# Side-chain swaps in a minibinder against a MarR family regulator

The target is a MarR family transcriptional regulator from Kangiellaceae, or possibly one domain of it. Its binding site spans strands, adjoining loops and parts of several helices.

Target sequence: MPDSINKHSEVAEKLHRVAIYLLRNTKKHDQESGLTPERLSLLSILVYIGPQTINSLAEMEQVSAPAITRTVKSLEKQGYVIKSRSKTDQRVVYVAPTRKSQQLLDETQRKRVDRIEHLLEGAAEEDLKQLKAAMIILEKQIVNNVL

Starting minibinder, 64 residues: MSRRMRRMLRKLLEQGKIFAEFGPEYEEEAKRFARQRLKRYFSEDEAEEVDAEFLRRVAEIFRQ

Here is the predicted structure of the unmutated complex.
């Protein structure tokens, strides 16, 4: 038990440090898209997780529903999202991404992946193989416990 | 079908219902979205199995 707990903590600490670095790097390049980090974060949820309600977006972003409503209204005017009011409960407002937002996030992801590939330049083939195996394990854990 | 596959199917159908709120023309968008998400998180065999059941169930959603 103590040994297992120590190994989990070590992996979690390394994951945390890597995640912080990648988030910092992502912020730098998100400015090139012309959208604020807040707006890109909201679009990422819609494009990668799927359509949401205003209230669900507020919960996920940990901001107020009025703040989400203002951001969604702005994104709708720019053609990134569409809204629909629930037929069964008029208090529920659905938000879905458009193809324009999907295209923007695909371009953003391509740029982020290109940057990560640069970080991996010079890595031995065996090290890349081990990294790939580790990422597959992590993705399975995320799906099992989060998604 | 495993527990995590059933959990994903439920989430995809919930998303499909939201797409249906935007109109019948969004059925293809719902299918594309589901396939994209399954490909990201599941093996090809698992994704195919979940997608097959999703396609059957989402057609029912959009008929209503």
């Amino acid at each position: 038990m103590p040994d297992s707990i120590n190994k989990h903590s070590e992996v979690a600490e390394k994951l945390h440090r890597v995640a912080i670095y990648l988030l910092r790097n992502t912020k730098k390049h998100d400015q090139e898209s012309g959208l604020t980090p807040e707006r890109l974060s909201l679009l990422s949820i819609l494009v990668y997780i799927g359509p949401q309600t205003i209230n669900s977006l507020a919960e996920m972003e940990q901001v107020s529903a009025p703040a989400i409503t203002r951001t969604v209204k702005s994104l709708e005017k720019q053609g990134y999202v569409i809204k629909s009011r629930s037929k069964t409960d008029q208090r529920v407002v659905y938000v879905a991404p458009t193809r324009k937002s999907q295209q923007l996030l695909d371009e953003t992801q391509r740029k982020r992946v290109d940057r990560i590939e640069h970080l991996l330049e010079g890595a031995a083939e065996e090290d890349l193989k081990q990294l790939k195996a580790a990422m597959i394990i992590l993705e399975k854990q995320i799906v099992n416990n989060v998604l | 079908m495993s527990r995590r596959m059933r959990r994903m199917l439920r989430k995809l159908l919930e998303q499909g219902k939201i797409f249906a709120e935007f109109g019948p023309e969004y059925e293809e968008e719902a299918k594309r979205f589901a396939r994209q998400r399954l490909k990201r998180y599941f093996s090809e065999d698992e994704a195919e199995e979940v997608d097959a059941e999703f396609l059957r169930r989402v057609a029912e959603i959009f008929r209503q």

All structures and outcomes here are computed predictions, not laboratory measurements.

At the start, the binder's first helix lies across target P51 and the strands bearing target I82 and Y94, while its second helix meets target V47 to G50, V143 and L147. Each variant is made from, and compared with, the best design so far, called the reference. Target residues are always marked as such; all others are the binder's.

## R4->A and F19->W

With R4->A and F19->W, the binder is predicted to outperform the starting design by far. F19 rests only on target P51, whereas W19 also reaches target A96 and P97, and A4 settles against target V143, which R4 only grazes. The larger ring plausibly covers more nonpolar surface, although neither swap is tested alone. This variant becomes the reference.

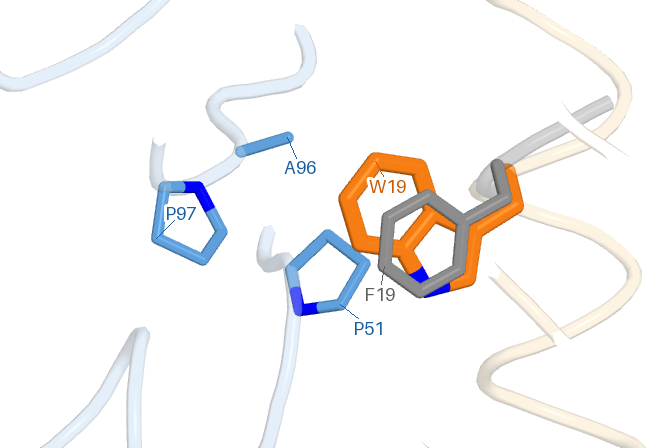
F19->W beside target P51, A96 and P97, with the old side chain gray, the new one orange and target residues blue. In every panel, a dashed line is a polar contact in that particular model; a bond that most other predictions lack is treated as absent in the text.

## A20->S, F33->Y, R40->L and F42->M

The computed consequence of these swaps is a loss in binding. L40 gives up the arginine's contact with target Y48, and M42 leaves target V143. Y33 keeps the phenylalanine's partners, target V47 and P97, and position 20 remains marginal. Lost packing may be responsible, along with the loss of R7's hydrogen bonds to the backbone of target V143 and L147. The reference stands.

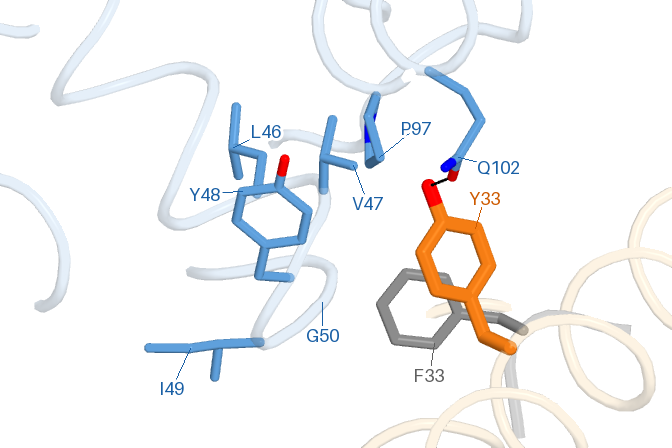
F33->Y near target V47, I49, G50 and P97.

## A20->E, E21->I, R32->Y and Y41->I

Following these swaps, the binder is expected to bind far more weakly. I21 still touches target Y94 but lacks E21's hydrogen bonds to target S84 and K87, and I41 loses the tyrosine's packing against target V143 and L147. R7 and Q15 also lose hydrogen bonds. E20 finds no lasting partner, and Y32's contact with target R99 and Q102 apparently cannot compensate. None of the swaps is kept.

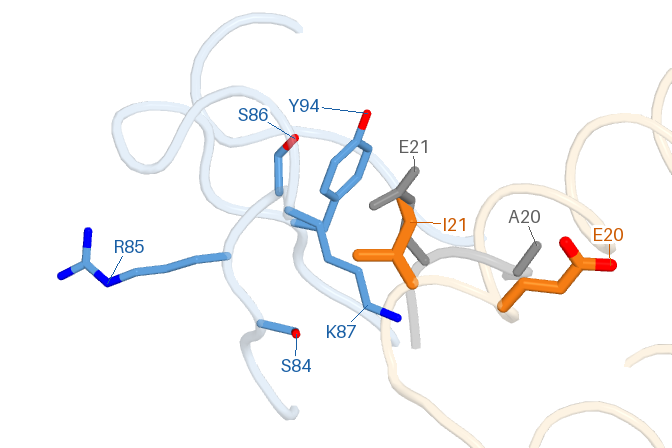
E21->I and A20->E beside target S84, K87 and Y94.

## F22->Q

Predicted binding after F22->Q is much weaker. F22 lies across the strands at target I82 to S84 and Y94 to A96. Glutamine retains packing only with target I82 and A96, and although it forms a hydrogen bond to target S84, E21's backbone loses its own. A flexible polar group seems a poor substitute for a broad ring, and F22 stays.

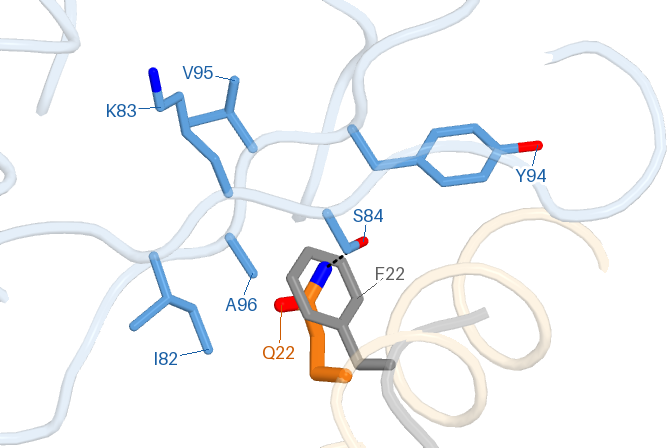
F22->Q against target I82 to S84 and Y94 to A96.

## Q15->A

For the Q15->A variant, modelled affinity improves. Glutamine touches target G50 and donates a hydrogen bond to the backbone of target P51; alanine simply rests on that proline. Meanwhile, R37 moves its hydrogen bond from the backbone of target I49 to that of target Y48. A compact side chain may fit this loop well enough to outweigh a lost bond. A15 enters the reference.

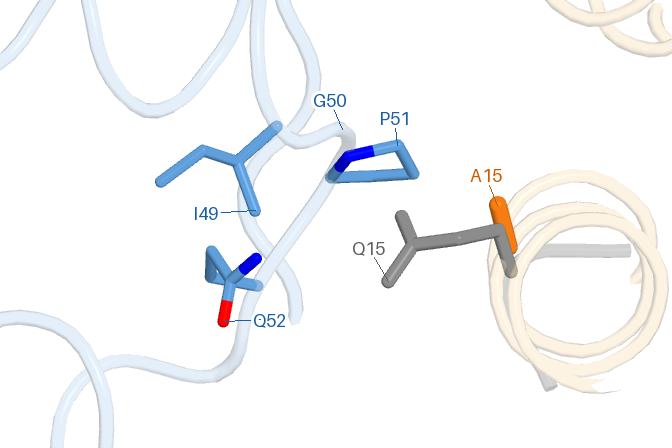
Q15->A beside target I49, G50, P51 and Q52.

## A15->E

With A15->E, the binder is predicted to fall far short of the reference. Glutamate still touches target P51, but F33 shifts from target I49 and G50 to target P97, and Y41 leaves target V143. A longer, negatively charged side chain is probably hard to accommodate near the loop's backbone carbonyls. A15 is retained.

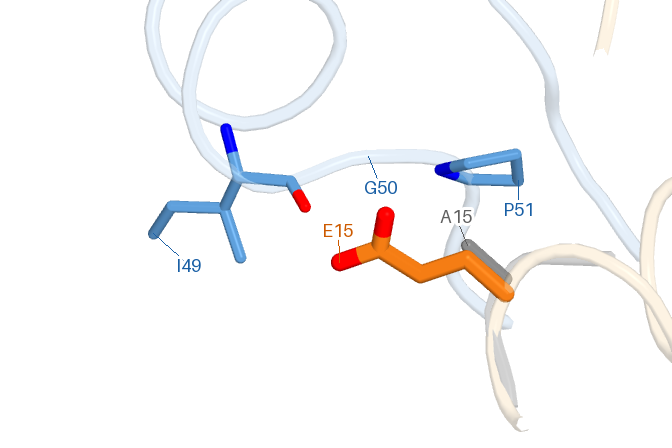
A15->E beside target I49, G50 and P51.

## A20->I and F42->L

A20->I and F42->L bring a large loss in computed binding. Position 20 has no stable target contact before or after. Leucine lacks F42's contact with target V143, and R7 loses its hydrogen bond to that residue's backbone. The ring may help seat the binder's loop, but these modest changes do not fully explain so large an effect. Both swaps are dropped.

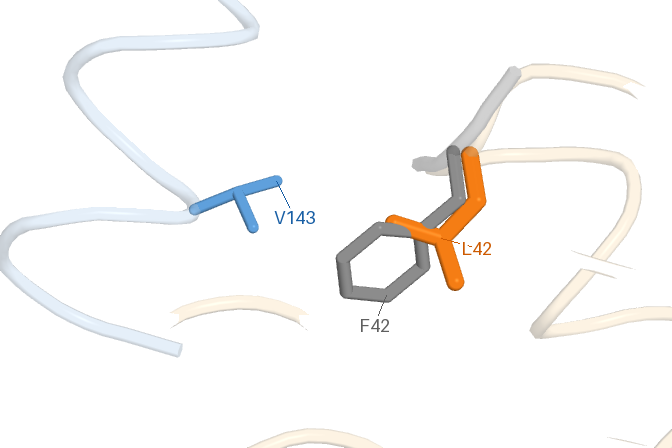
F42->L near target V143.

## F22->D and R40->K

Following F22->D and R40->K, the binder is expected to hold the target much more weakly. The variant cannot be placed reliably, so its contacts are unknown. In the reference, F22 covers the target strands and R40 lies against target Y48. Given the F22->Q result, replacing the ring with a short acid is the likelier cause, though lysine may contribute. The reference is unchanged.

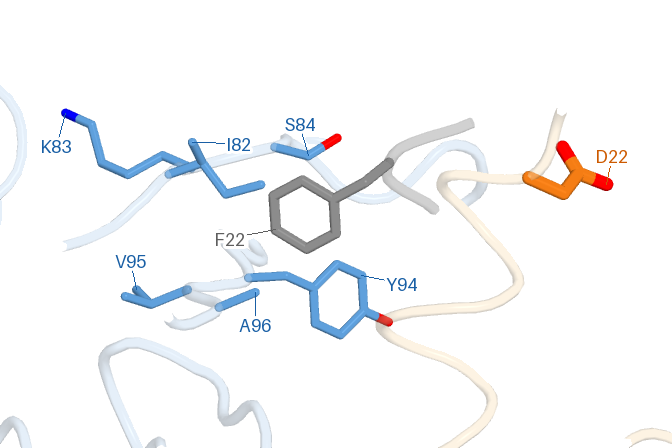
F22->D, laid onto the reference's pose, with target I82 to S84 and Y94 to A96.

## A15->L and E21->D

Modelled binding after A15->L and E21->D is far weaker. L15 contacts target G50 instead of target P51. D21 preserves the hydrogen bonds to target S84 and K87 and the packing with target Y94, so the contacts offer no clear explanation. Crowding by leucine and strain from the shorter acid are both possible. Neither swap is carried forward.

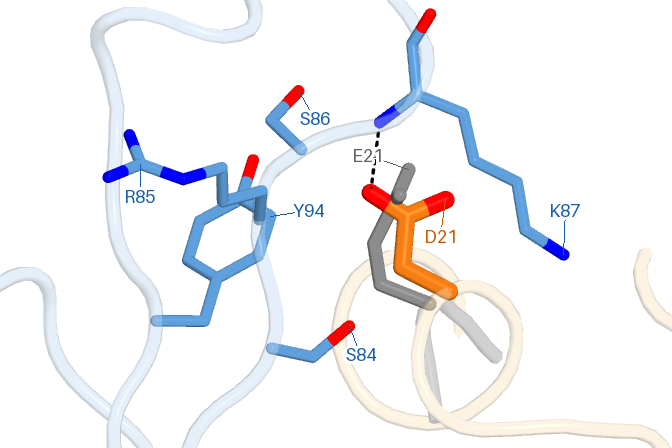
E21->D beside target S84, K87 and Y94.

## Y26->S and R32->M

For the variant with Y26->S and R32->M, predicted affinity declines. Serine does not reach target I82, on which Y26 rests. Methionine keeps the contact with target R99 while removing a positive charge next to it, which should be harmless. The missing tyrosine is therefore the more plausible cause, although it is not isolated. The reference stands.

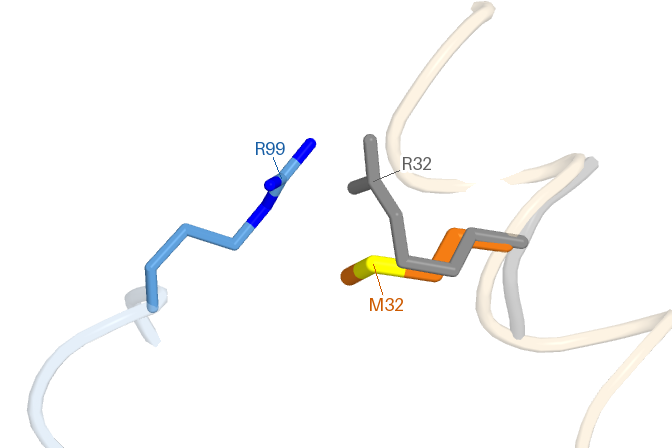
R32->M next to target R99.

## F22->V

With F22->V, the binder is computed to underperform the reference. Valine touches target I82 and S84 but loses target K83 and Y94 to A96. Nonpolar character alone appears insufficient here: the side chain also needs the breadth to bridge the strands. F22 is retained.

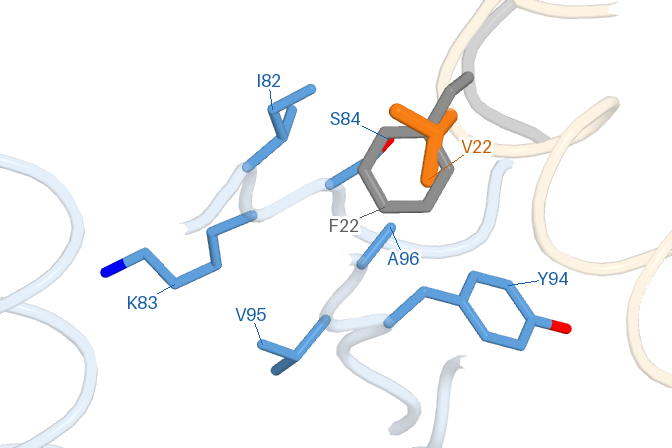
F22->V against target I82 to S84 and Y94 to A96.

## R32->N

R32->N makes essentially no difference to predicted binding. Arginine lies against target R99 despite their like charges, whereas asparagine hardly reaches it. Relief from repulsion may offset the lost packing, or both may matter little. This tolerance also points toward Y26->S as the costly half of the earlier pair. The reference keeps R32.

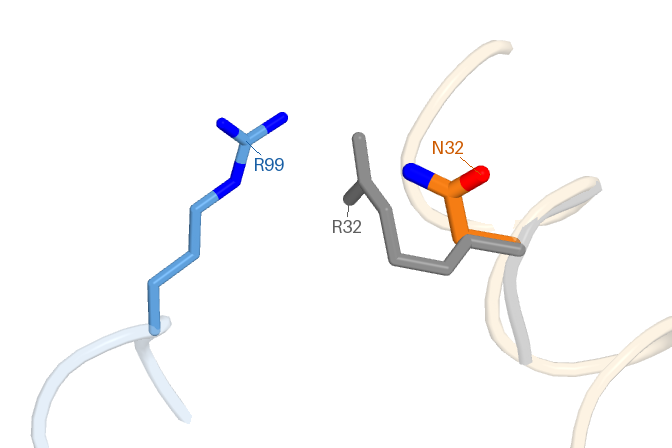
R32->N next to target R99.

## R7->E and F33->H

Following R7->E and F33->H, the binder is expected to bind about as strongly as before. E7 loses the arginine's hydrogen bonds to the backbone of target V143, N144 and L147. H33 trades packing at target I49 and G50 for packing and a backbone hydrogen bond at target V47, while R37 moves onto target I49. Either the changes cancel or R7's bonds are worth little. Neither swap is adopted.

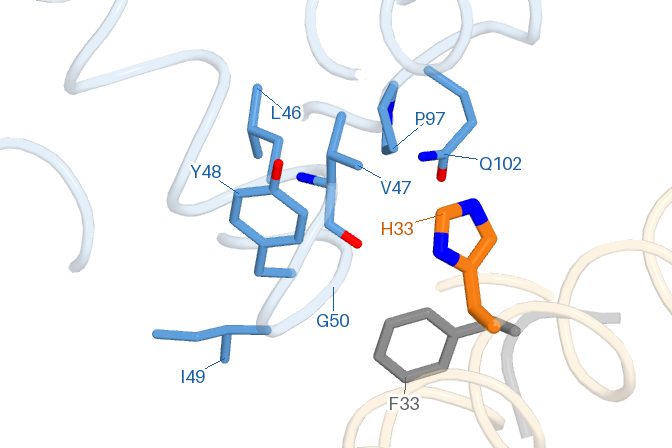
F33->H near target V47, I49 and G50.

## R7->F, Y26->W, F33->K and R37->V

Computed binding after these swaps is much weaker, and no dependable arrangement of the complex emerges. The swaps remove arginines that bond to the backbone at target Y48 and around target L147, and they replace the rings resting on target I82, I49 and G50. Disturbing so many regions together may be too much, but no single swap can be blamed. The reference is unchanged.

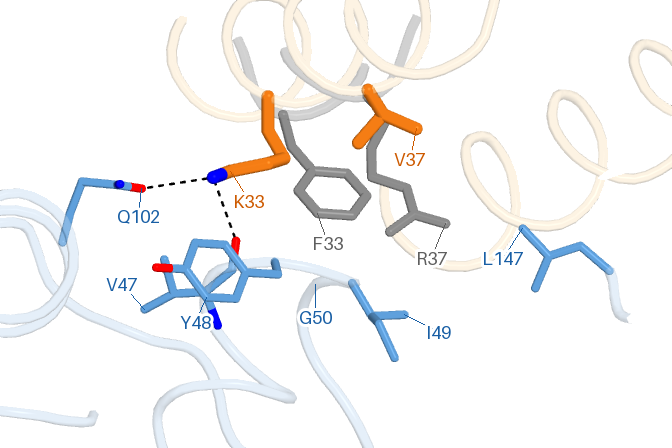
F33->K and R37->V with target V47 to G50, Q102 and L147.

## A4->V, A15->N, R32->F and Y41->H

For this variant, predicted affinity improves. N15 keeps the contact with target P51 and adds a hydrogen bond to the backbone of target I49. F32 lies against target R99 and Q102 without charge repulsion, and F33 shifts to target P97 and T98. V4 and H41 only brush target V143 and L147, respectively. Positions 15 and 32 look the likeliest contributors, though neither is isolated. All four swaps enter the reference.

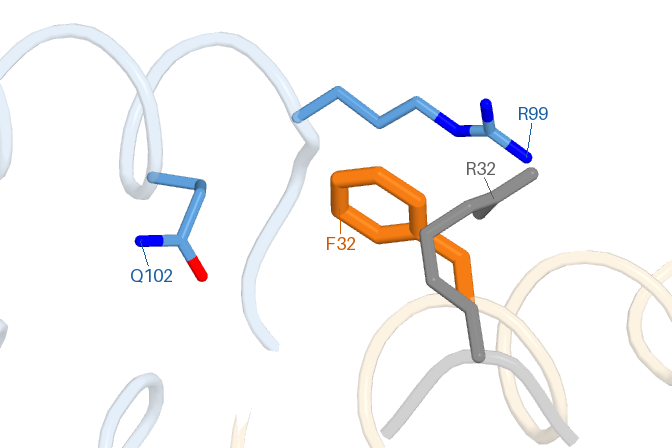
R32->F beside target R99 and Q102.

## I18->L and F32->Q

With I18->L and F32->Q, the binder is predicted to trail the reference by a wide margin. L18 retains the isoleucine's partners, target P51 and Y94, but Q32 leaves target R99 and Q102. E29's salt bridge to target R99, N15's contact with target P51 and E21's bond to target K87 also disappear. Since asparagine is tolerated at position 32 in an earlier variant, altered branching at position 18 may share the blame. Both swaps are dropped.

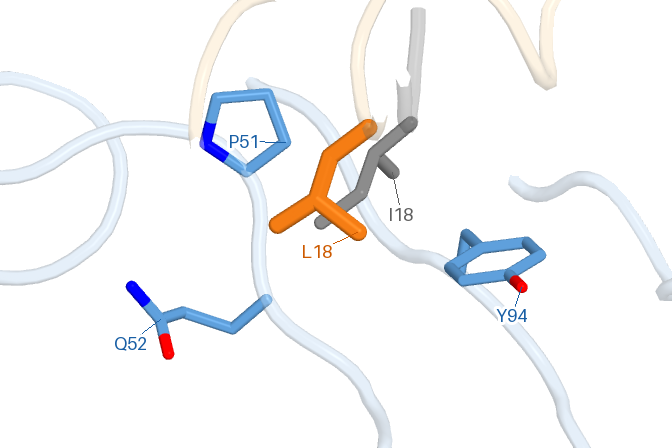
I18->L beside target P51, Q52 and Y94.

## R3->L, R7->V, N15->W and F33->W

The modelled result of these swaps is a loss in binding. W15 spreads over target I49 to P51, and W33 adds target V47, R99 and Q102. However, N15's hydrogen bond is gone, V7 lacks the arginine's hold on target L147, and F32 leaves target Q102. Position 3 stays off the interface. The added bulk apparently does not repay these losses, and the reference stands.

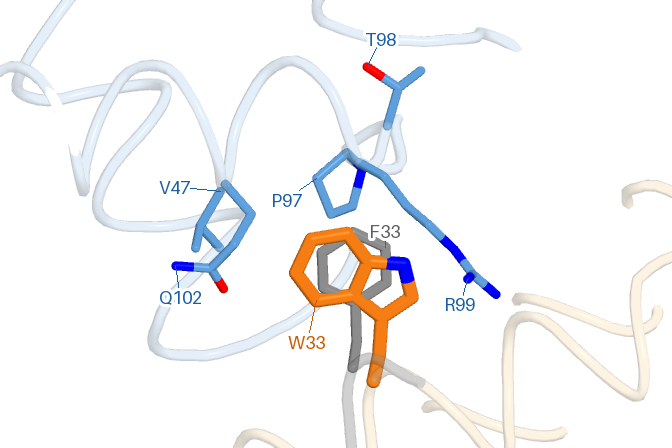
F33->W near target V47, P97, T98, R99 and Q102.

## The final design and what the target favors

The best design overall carries R4->V, Q15->N, F19->W, R32->F and Y41->H, and is predicted to bind far better than the start.

Final sequence: MSRVMRRMLRKLLENGKIWAEFGPEYEEEAKFFARQRLKRHFSEDEAEEVDAEFLRRVAEIFRQ

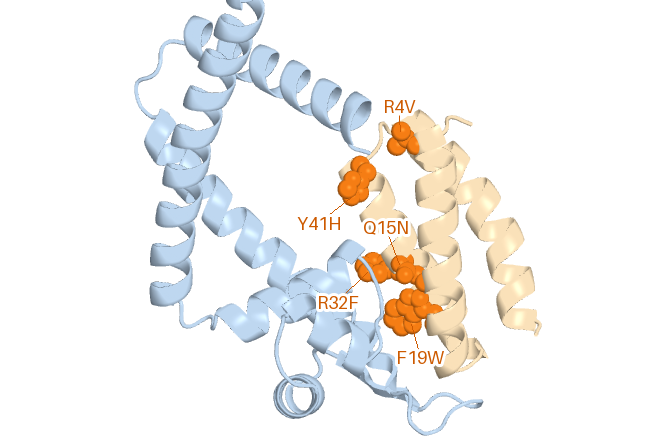
The whole final complex, with the target pale blue, the binder pale orange and side chains that differ from the start as orange spheres.

The predictions favor a broad nonpolar face on the binder's first helix. The clearest requirement is F22, whose ring bridges the strands at target I82 and Y94 as neither glutamine nor valine does. Evidence from combined swaps supports W19 over target P51, A96 and P97, I18 against target P51 and Y94, and E21 bonded to target S84 and K87. Position 15 does best when small and neutral, as alanine or asparagine.

On the second helix and the loop after it, the favored design places Y26 on target I82, F32 and E29 by target R99, and R37 and R40 along the backbone of target V47 to I49, and it keeps F42. These preferences are less certain, because they rest on grouped swaps or on contacts alone, and positions 7, 32 and 33 tolerate some substitution.

The predictions argue against shrinking the ring at position 22, placing negative charge or bulk at position 15, and stripping several peripheral contacts at once. They appear to reward side chains that fit their patch of the target over those that merely touch more of it.